The target was a DcrB-related protein from Pantoea.

Target sequence: MNLSPHDCLFTEGMLTLPAGYQDRTVNVFTAPGQPPLNLSRDRTEEGENLSDYVTRQTALMAQHLKGWKLLSRDTAVTGNDLGQGEVVEATYLRGGKRVSQRQAVFVLPDTQVLVFTVSADGPLTDPDRDVLNNLLLSFRLHG

Starting minibinder: MSARQLTVTVLDPISKFAWLIETLVEDALDERGLYEREEPGEAIFAAYEDEDGDPYVELVEAR

All structures and effects on binding described here were computed by a model, not measured.

The first candidate combined Q5M, L20I and D54F, and was a poorer predicted binder than the starting design, which remained the template. Originally, the binder's Gln5, in its first strand, hydrogen-bonded to target Thr11 and lay against Phe29. Its helical Leu20 rested on target Met61, His64 and Leu65, and its third-strand Asp54 hydrogen-bonded to that histidine. The candidate could not be placed reliably, so the loss of two polar partners was only a possible explanation.

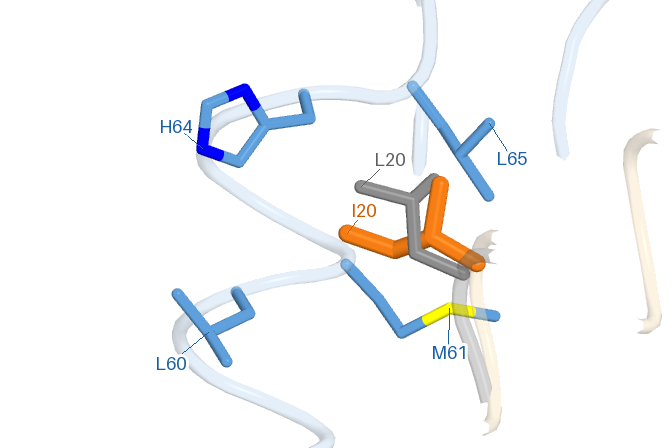
L20I is shown with the old side chain in gray, the new one in orange, and target Leu60, Met61, His64 and Leu65 in blue. In every panel, a dashed line is a polar contact in that particular model; the discussion ignores those that don't recur across predictions.

With S15E and A18S, the modelled interface was about as good as before, and neither change was kept. Binder loop position 15 only grazed target Arg24 as either residue. In the helix, Ser18 preserved alanine's contact with target Asp42 and added hydrogen bonds to it and, through the backbone, to target Gln57, without a net benefit.

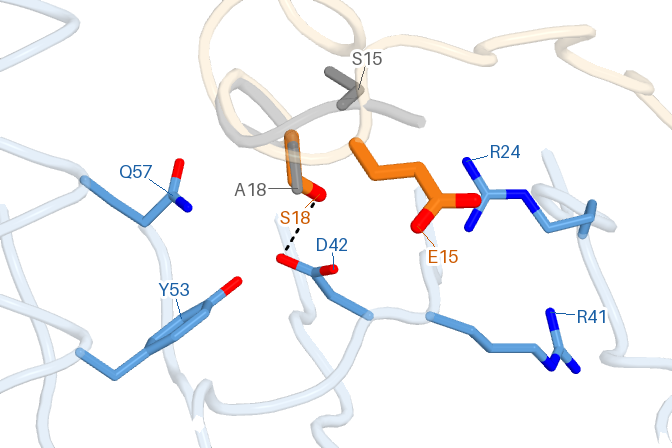
A18S and S15E are shown with target Arg24, Arg41, Asp42, Tyr53 and Gln57.

V8I, V10Q and E22D together made the modelled interface deteriorate, and the template stood. In its first strand, Val8 paired backbones with target Val26 and leaned on that residue, while Val10 skimmed target Arg24 and Val26. Its helical Glu22 hydrogen-bonded to target Asn38. No dependable arrangement emerged for the candidate, leaving the cause unresolved.

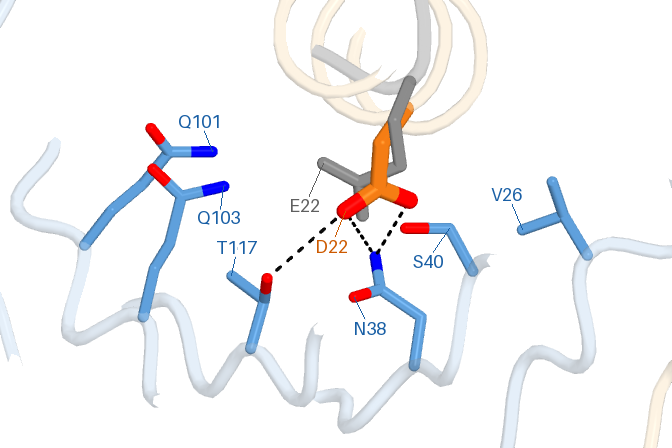
E22D appears among target Val26, Asn38, Ser40, Gln101, Gln103 and Thr117.

The single change L6N gave a poorer predicted binder and was dropped. The binder's Asn6 retained leucine's backbone pairing with target Val28 and added a hydrogen bond to Thr30. However, binder Arg4 left target Pro32, and binder Glu22 switched from target Asn38 to Ser40. Asparagine generally favors strands less than leucine does, which may have outweighed the extra bond.

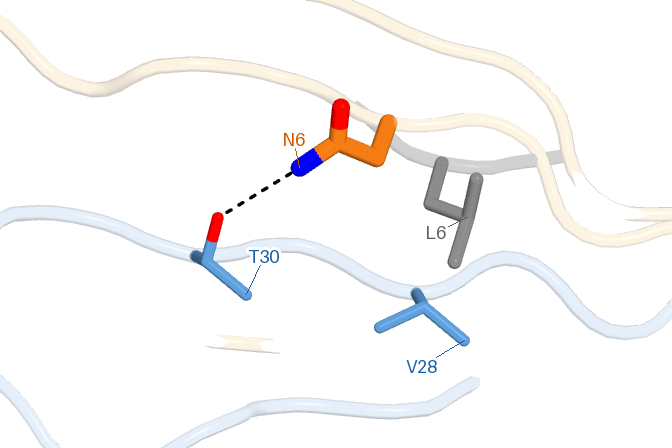
L6N is drawn beside target Val28 and Thr30.

Next came L20V and D30R, which improved the modelled interface and gave a new template. The smaller Val20 stayed against target Met61 and His64 but exchanged Leu65 for Leu60. Further along the binder helix, Asp30 had formed salt bridges with target Arg94 and Lys97 while sitting near the negative Asp121. Arg30 reversed the arrangement, bridging to Asp121 and lying against Arg94 despite their shared charge. Either the altered fit or the new charge pairing could have helped.

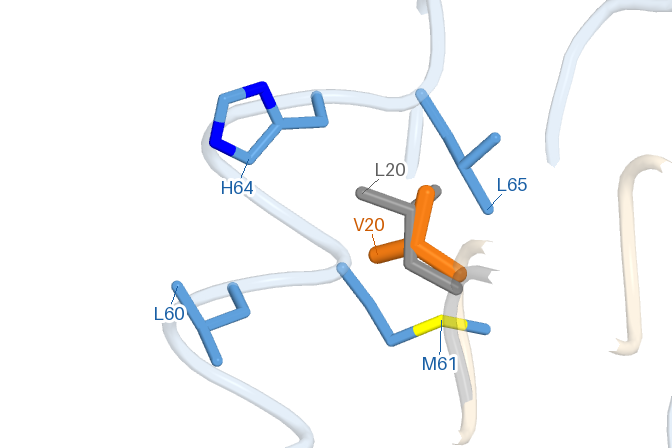
L20V is shown against target Leu60, Met61, His64 and Leu65.

Adding V10I and A18S produced a better predicted binder, and both were carried forward. Ile10 in the binder strand settled onto target Val26, which the shorter valine had scarcely reached, and binder Ser18 hydrogen-bonded to target Asp42 where alanine had simply touched it. Serine had brought no gain alongside S15E, which hinted at a role for the hydrophobic contact, but neither change was tested alone.

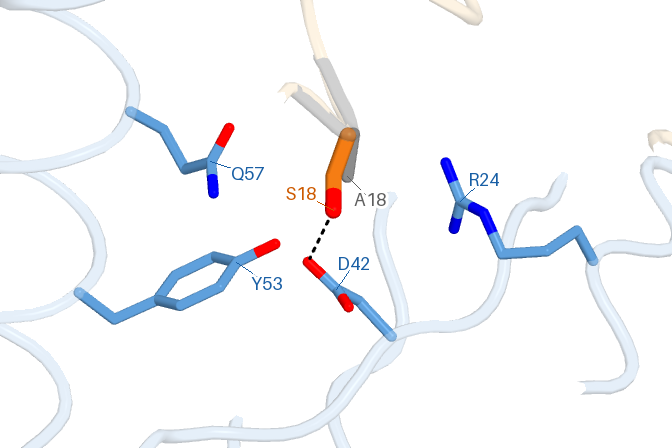
A18S appears with target Arg24, Asp42, Tyr53 and Gln57.

Y35L improved the modelled interface on its own and joined the template. In the binder loop after the helix, Tyr35 had contacted target Val28 and Pro36, whereas Leu35 touched only Pro36. Binder Glu26 gained a hydrogen bond to target Asn38, and binder Leu6 lost its packing against target Val28. A smaller nonpolar side chain perhaps let the neighboring helix sit more comfortably.

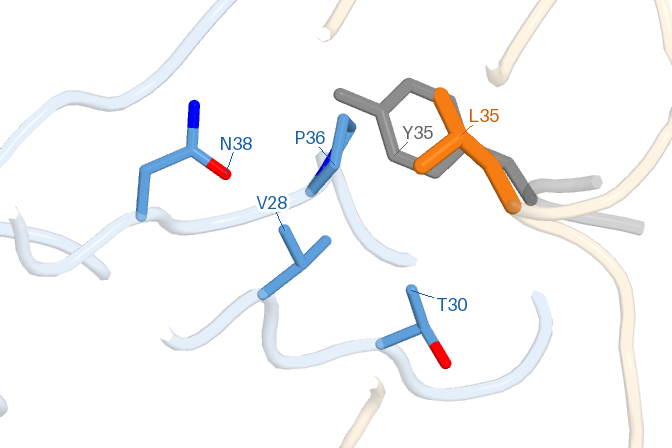
Y35L is drawn with target Val28, Thr30, Pro36 and Asn38.

The candidate carrying A3L and L35R was a far poorer predicted binder and was discarded. Near the binder's N-terminus, Ala3 had brushed target Thr30, and Leu3 found no lasting partner. Binder Arg35 kept the Pro36 contact, reached target Val28, and made hydrogen bonds with Phe29, Thr30 and Asn38, while binder Glu26 lost its bond to target Ser119. The mostly richer contacts did not explain so large a decline, though placing a charge against a nonpolar patch may have been costly.

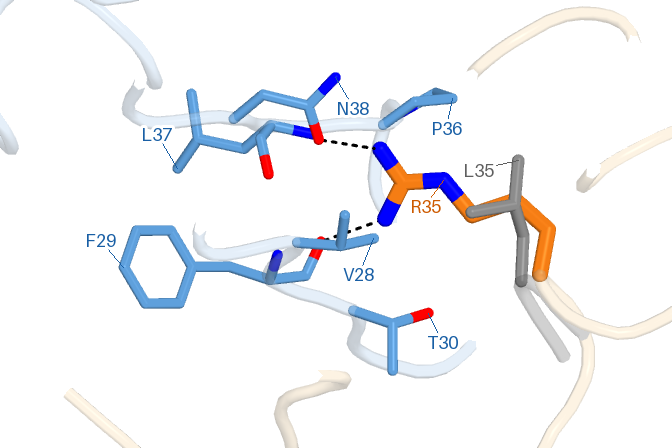
L35R is shown among target Val28, Phe29, Thr30, Pro36, Leu37 and Asn38.

When Q5H and G53T were introduced, the modelled interface deteriorated sharply, so the template was retained. Binder Gln5 had hydrogen-bonded to target Thr11 and rested on Phe29, and binder Gly53, in the third strand, had lain just within reach of target His64. The candidate's position was too uncertain to read contacts from. Threonine might have strained a backbone suited to glycine, or histidine might have fitted poorly.

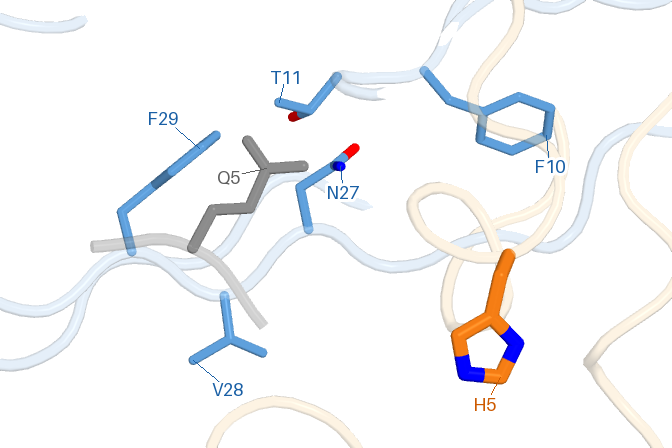
Q5H, laid onto the template's pose, is shown with target Phe10, Thr11, Asn27, Val28 and Phe29.

K16E yielded a poorer predicted binder and was not adopted. Lys16, in the loop before the binder helix, had made only glancing contact with target Arg56, Gln57 and Leu60. Glu16 gained a backbone hydrogen bond to Gln57 but no salt bridge with Arg56. The contacts offered no clear reason for the decline.

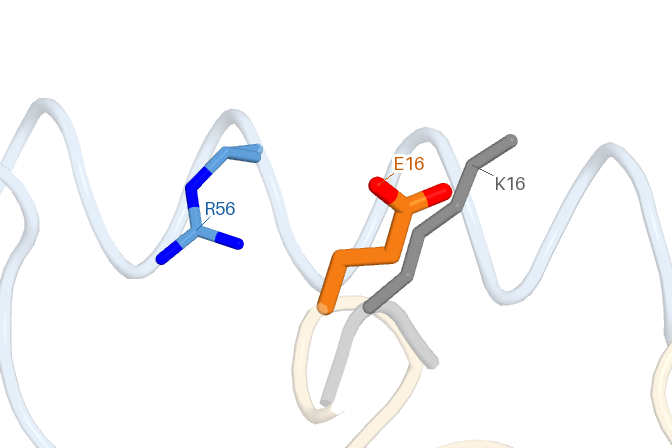
K16E is drawn next to target Arg56.

Pairing E22Q with the reversion L35Y caused the modelled interface to deteriorate, leaving the template unchanged. Binder Gln22 touched and hydrogen-bonded to target Ser40 just as glutamate had. Binder Tyr35 spread beyond target Pro36 onto Val28 and Thr30, while binder Val8 lost its packing against target Val26. This agreed with the earlier preference for leucine, although removing the charge at position 22 could also have mattered.

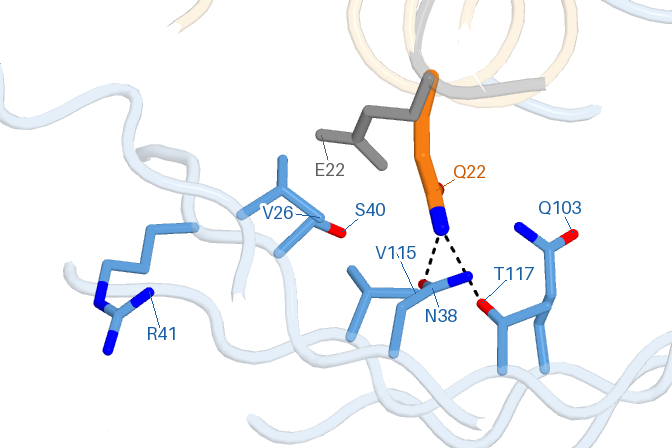
E22Q appears with target Val26, Asn38, Ser40, Arg41, Gln103, Val115 and Thr117.

A candidate with Q5E, S15E and E22V was a better predicted binder and became the template. Binder Glu5 remained on target Phe29 but hydrogen-bonded to Asn27 instead of Thr11. Binder Glu15 came marginally into contact with target Gln22 and Arg24, where serine had no stable partner. Binder Val22 gave up the hydrogen bond to target Ser40, stayed against it, and also met target Val26. Valine plausibly extended the hydrophobic cluster formed there by binder Val8 and Ile10, but the three contributions could not be separated.

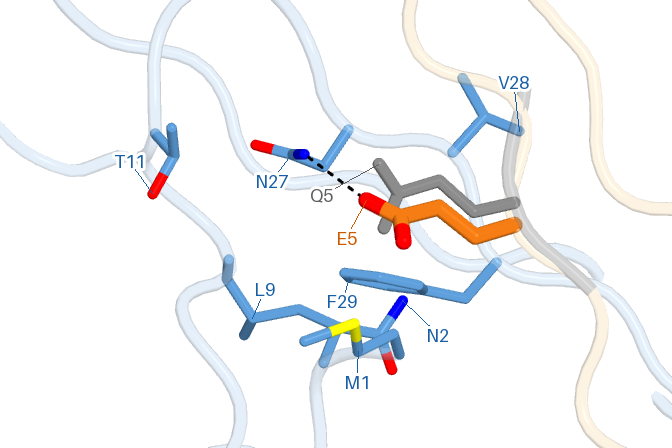
Q5E is shown with nearby target residues including Thr11, Asn27, Val28 and Phe29.

After R4K and R30E, the modelled interface deteriorated, and both were set aside. In the binder's first strand, Lys4 maintained backbone pairing with target Thr30 but lacked arginine's contact with Pro32. Binder Glu30 still lay against target Arg94 but forfeited the salt bridge to Asp121. Either loss may have counted, despite a new bridge from binder Glu26 to Arg94. Binder Glu42 also came near the like-charged target Glu12.

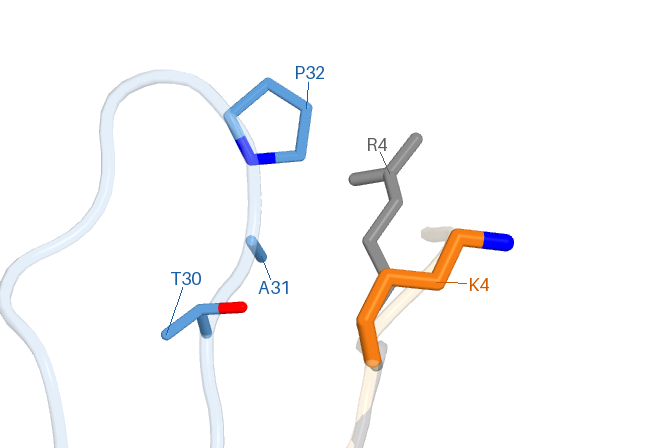
R4K is drawn alongside target Thr30, Ala31 and Pro32.

S18K with L35E made a poorer predicted binder, and the template held. Binder Lys18 touched target Asp42 but replaced serine's hydrogen bond with no salt bridge. Binder Glu35 kept leucine's contacts with target Thr30 and Pro36 and added a backbone hydrogen bond to Thr30. Meanwhile, binder Glu26 lost its bonds to target Asn38 and Ser119. The Ser119 bond had also vanished in the Arg35 candidate, suggesting that charge at position 35 might disturb this polar network.

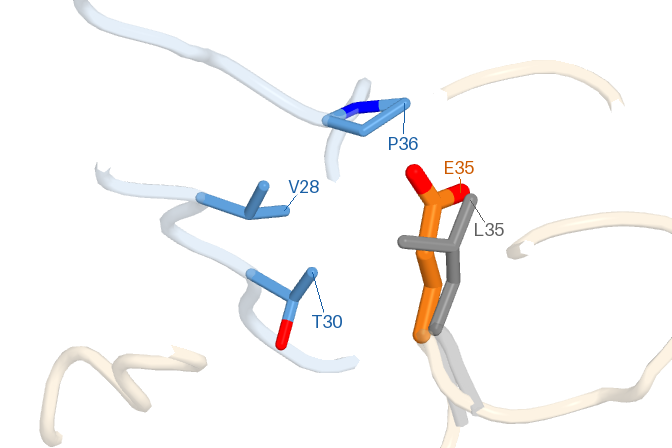
L35E appears beside target Val28, Thr30 and Pro36.

With L6M and W19Y, the modelled interface deteriorated greatly, and neither was retained. Binder Met6 preserved the backbone pairing with target Val28. In the binder helix, Trp19 had filled a pocket lined by target Tyr53, Gln57, Thr58, Met61, Gln103, Val105 and Val115. Tyr19 occupied the same pocket but lost the Thr58 contact and the hydrogen bond to Tyr53. A poorer fit of the smaller ring was a reasonable inference, though methionine could have contributed.

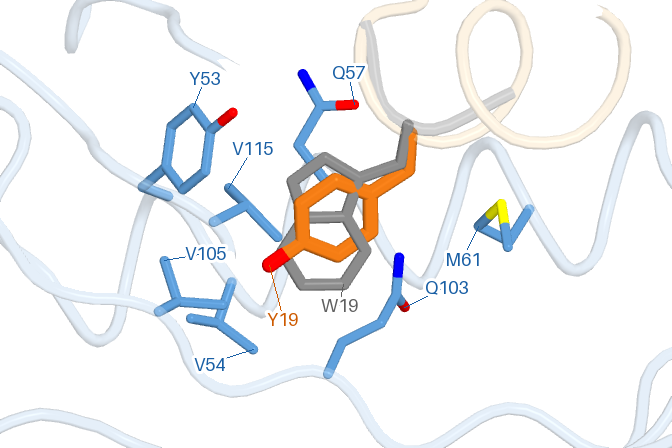
W19Y is shown among target Tyr53, Val54, Gln57, Met61, Gln103, Val105 and Val115.

The change T23S resulted in a poorer predicted binder and was rejected. Ser23, in the middle of the binder helix, still hydrogen-bonded to target Gln101 but lost threonine's contacts with target Leu65 and Tyr92. The missing methyl group probably mattered, even though binder Leu24 now reached Leu65.

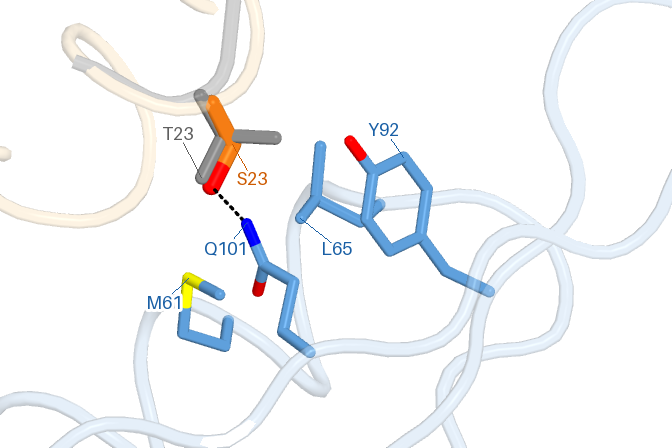
T23S is drawn with target Met61, Leu65, Tyr92 and Gln101.

The best design overall carried Q5E, V10I, S15E, A18S, L20V, E22V, D30R and Y35L. It was a far better predicted binder than the start, with a confidently modelled interface.

Final sequence: MSARELTVTILDPIEKFSWVIVTLVEDALRERGLLEREEPGEAIFAAYEDEDGDPYVELVEAR

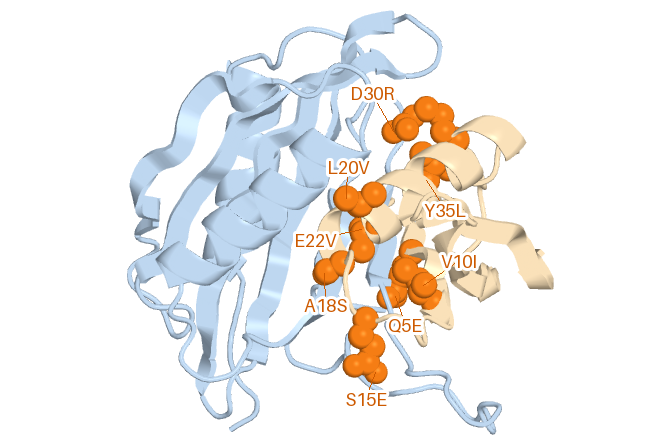
The final complex is shown with the target in pale blue, the binder in pale orange, and side chains that differ from the start as orange spheres.

Taken together, the predictions favored a binder that paired one strand with the target and laid a helix beside it. Binder Arg4, Leu6 and Val8 supplied backbone bonds to target Thr30, Val28 and Val26, and the binder's branched Val8, Ile10 and Val22 clustered on Val26. On the helix, the preferred set included tryptophan at 19 for the pocket by target Tyr53, serine at 18 for target Asp42, and a compact valine at 20 against target Met61 and His64. Threonine at 23 offered both a hydroxyl and a methyl group. Binder Glu26 hydrogen-bonded to target Asn38 and Ser119, while binder Asp27 and Arg30 complemented target Arg94 and Asp121, respectively. Leucine was favored at binder position 35, beside target Pro36.

Single changes argued against asparagine at binder position 6, glutamate at 16, serine at 23 and tyrosine at 35. Combined changes cautioned, less conclusively, against shrinking Trp19, charging position 35, or replacing Gly53 or Asp54. Extra hydrogen bonds alone were an unreliable guide to better predicted binding.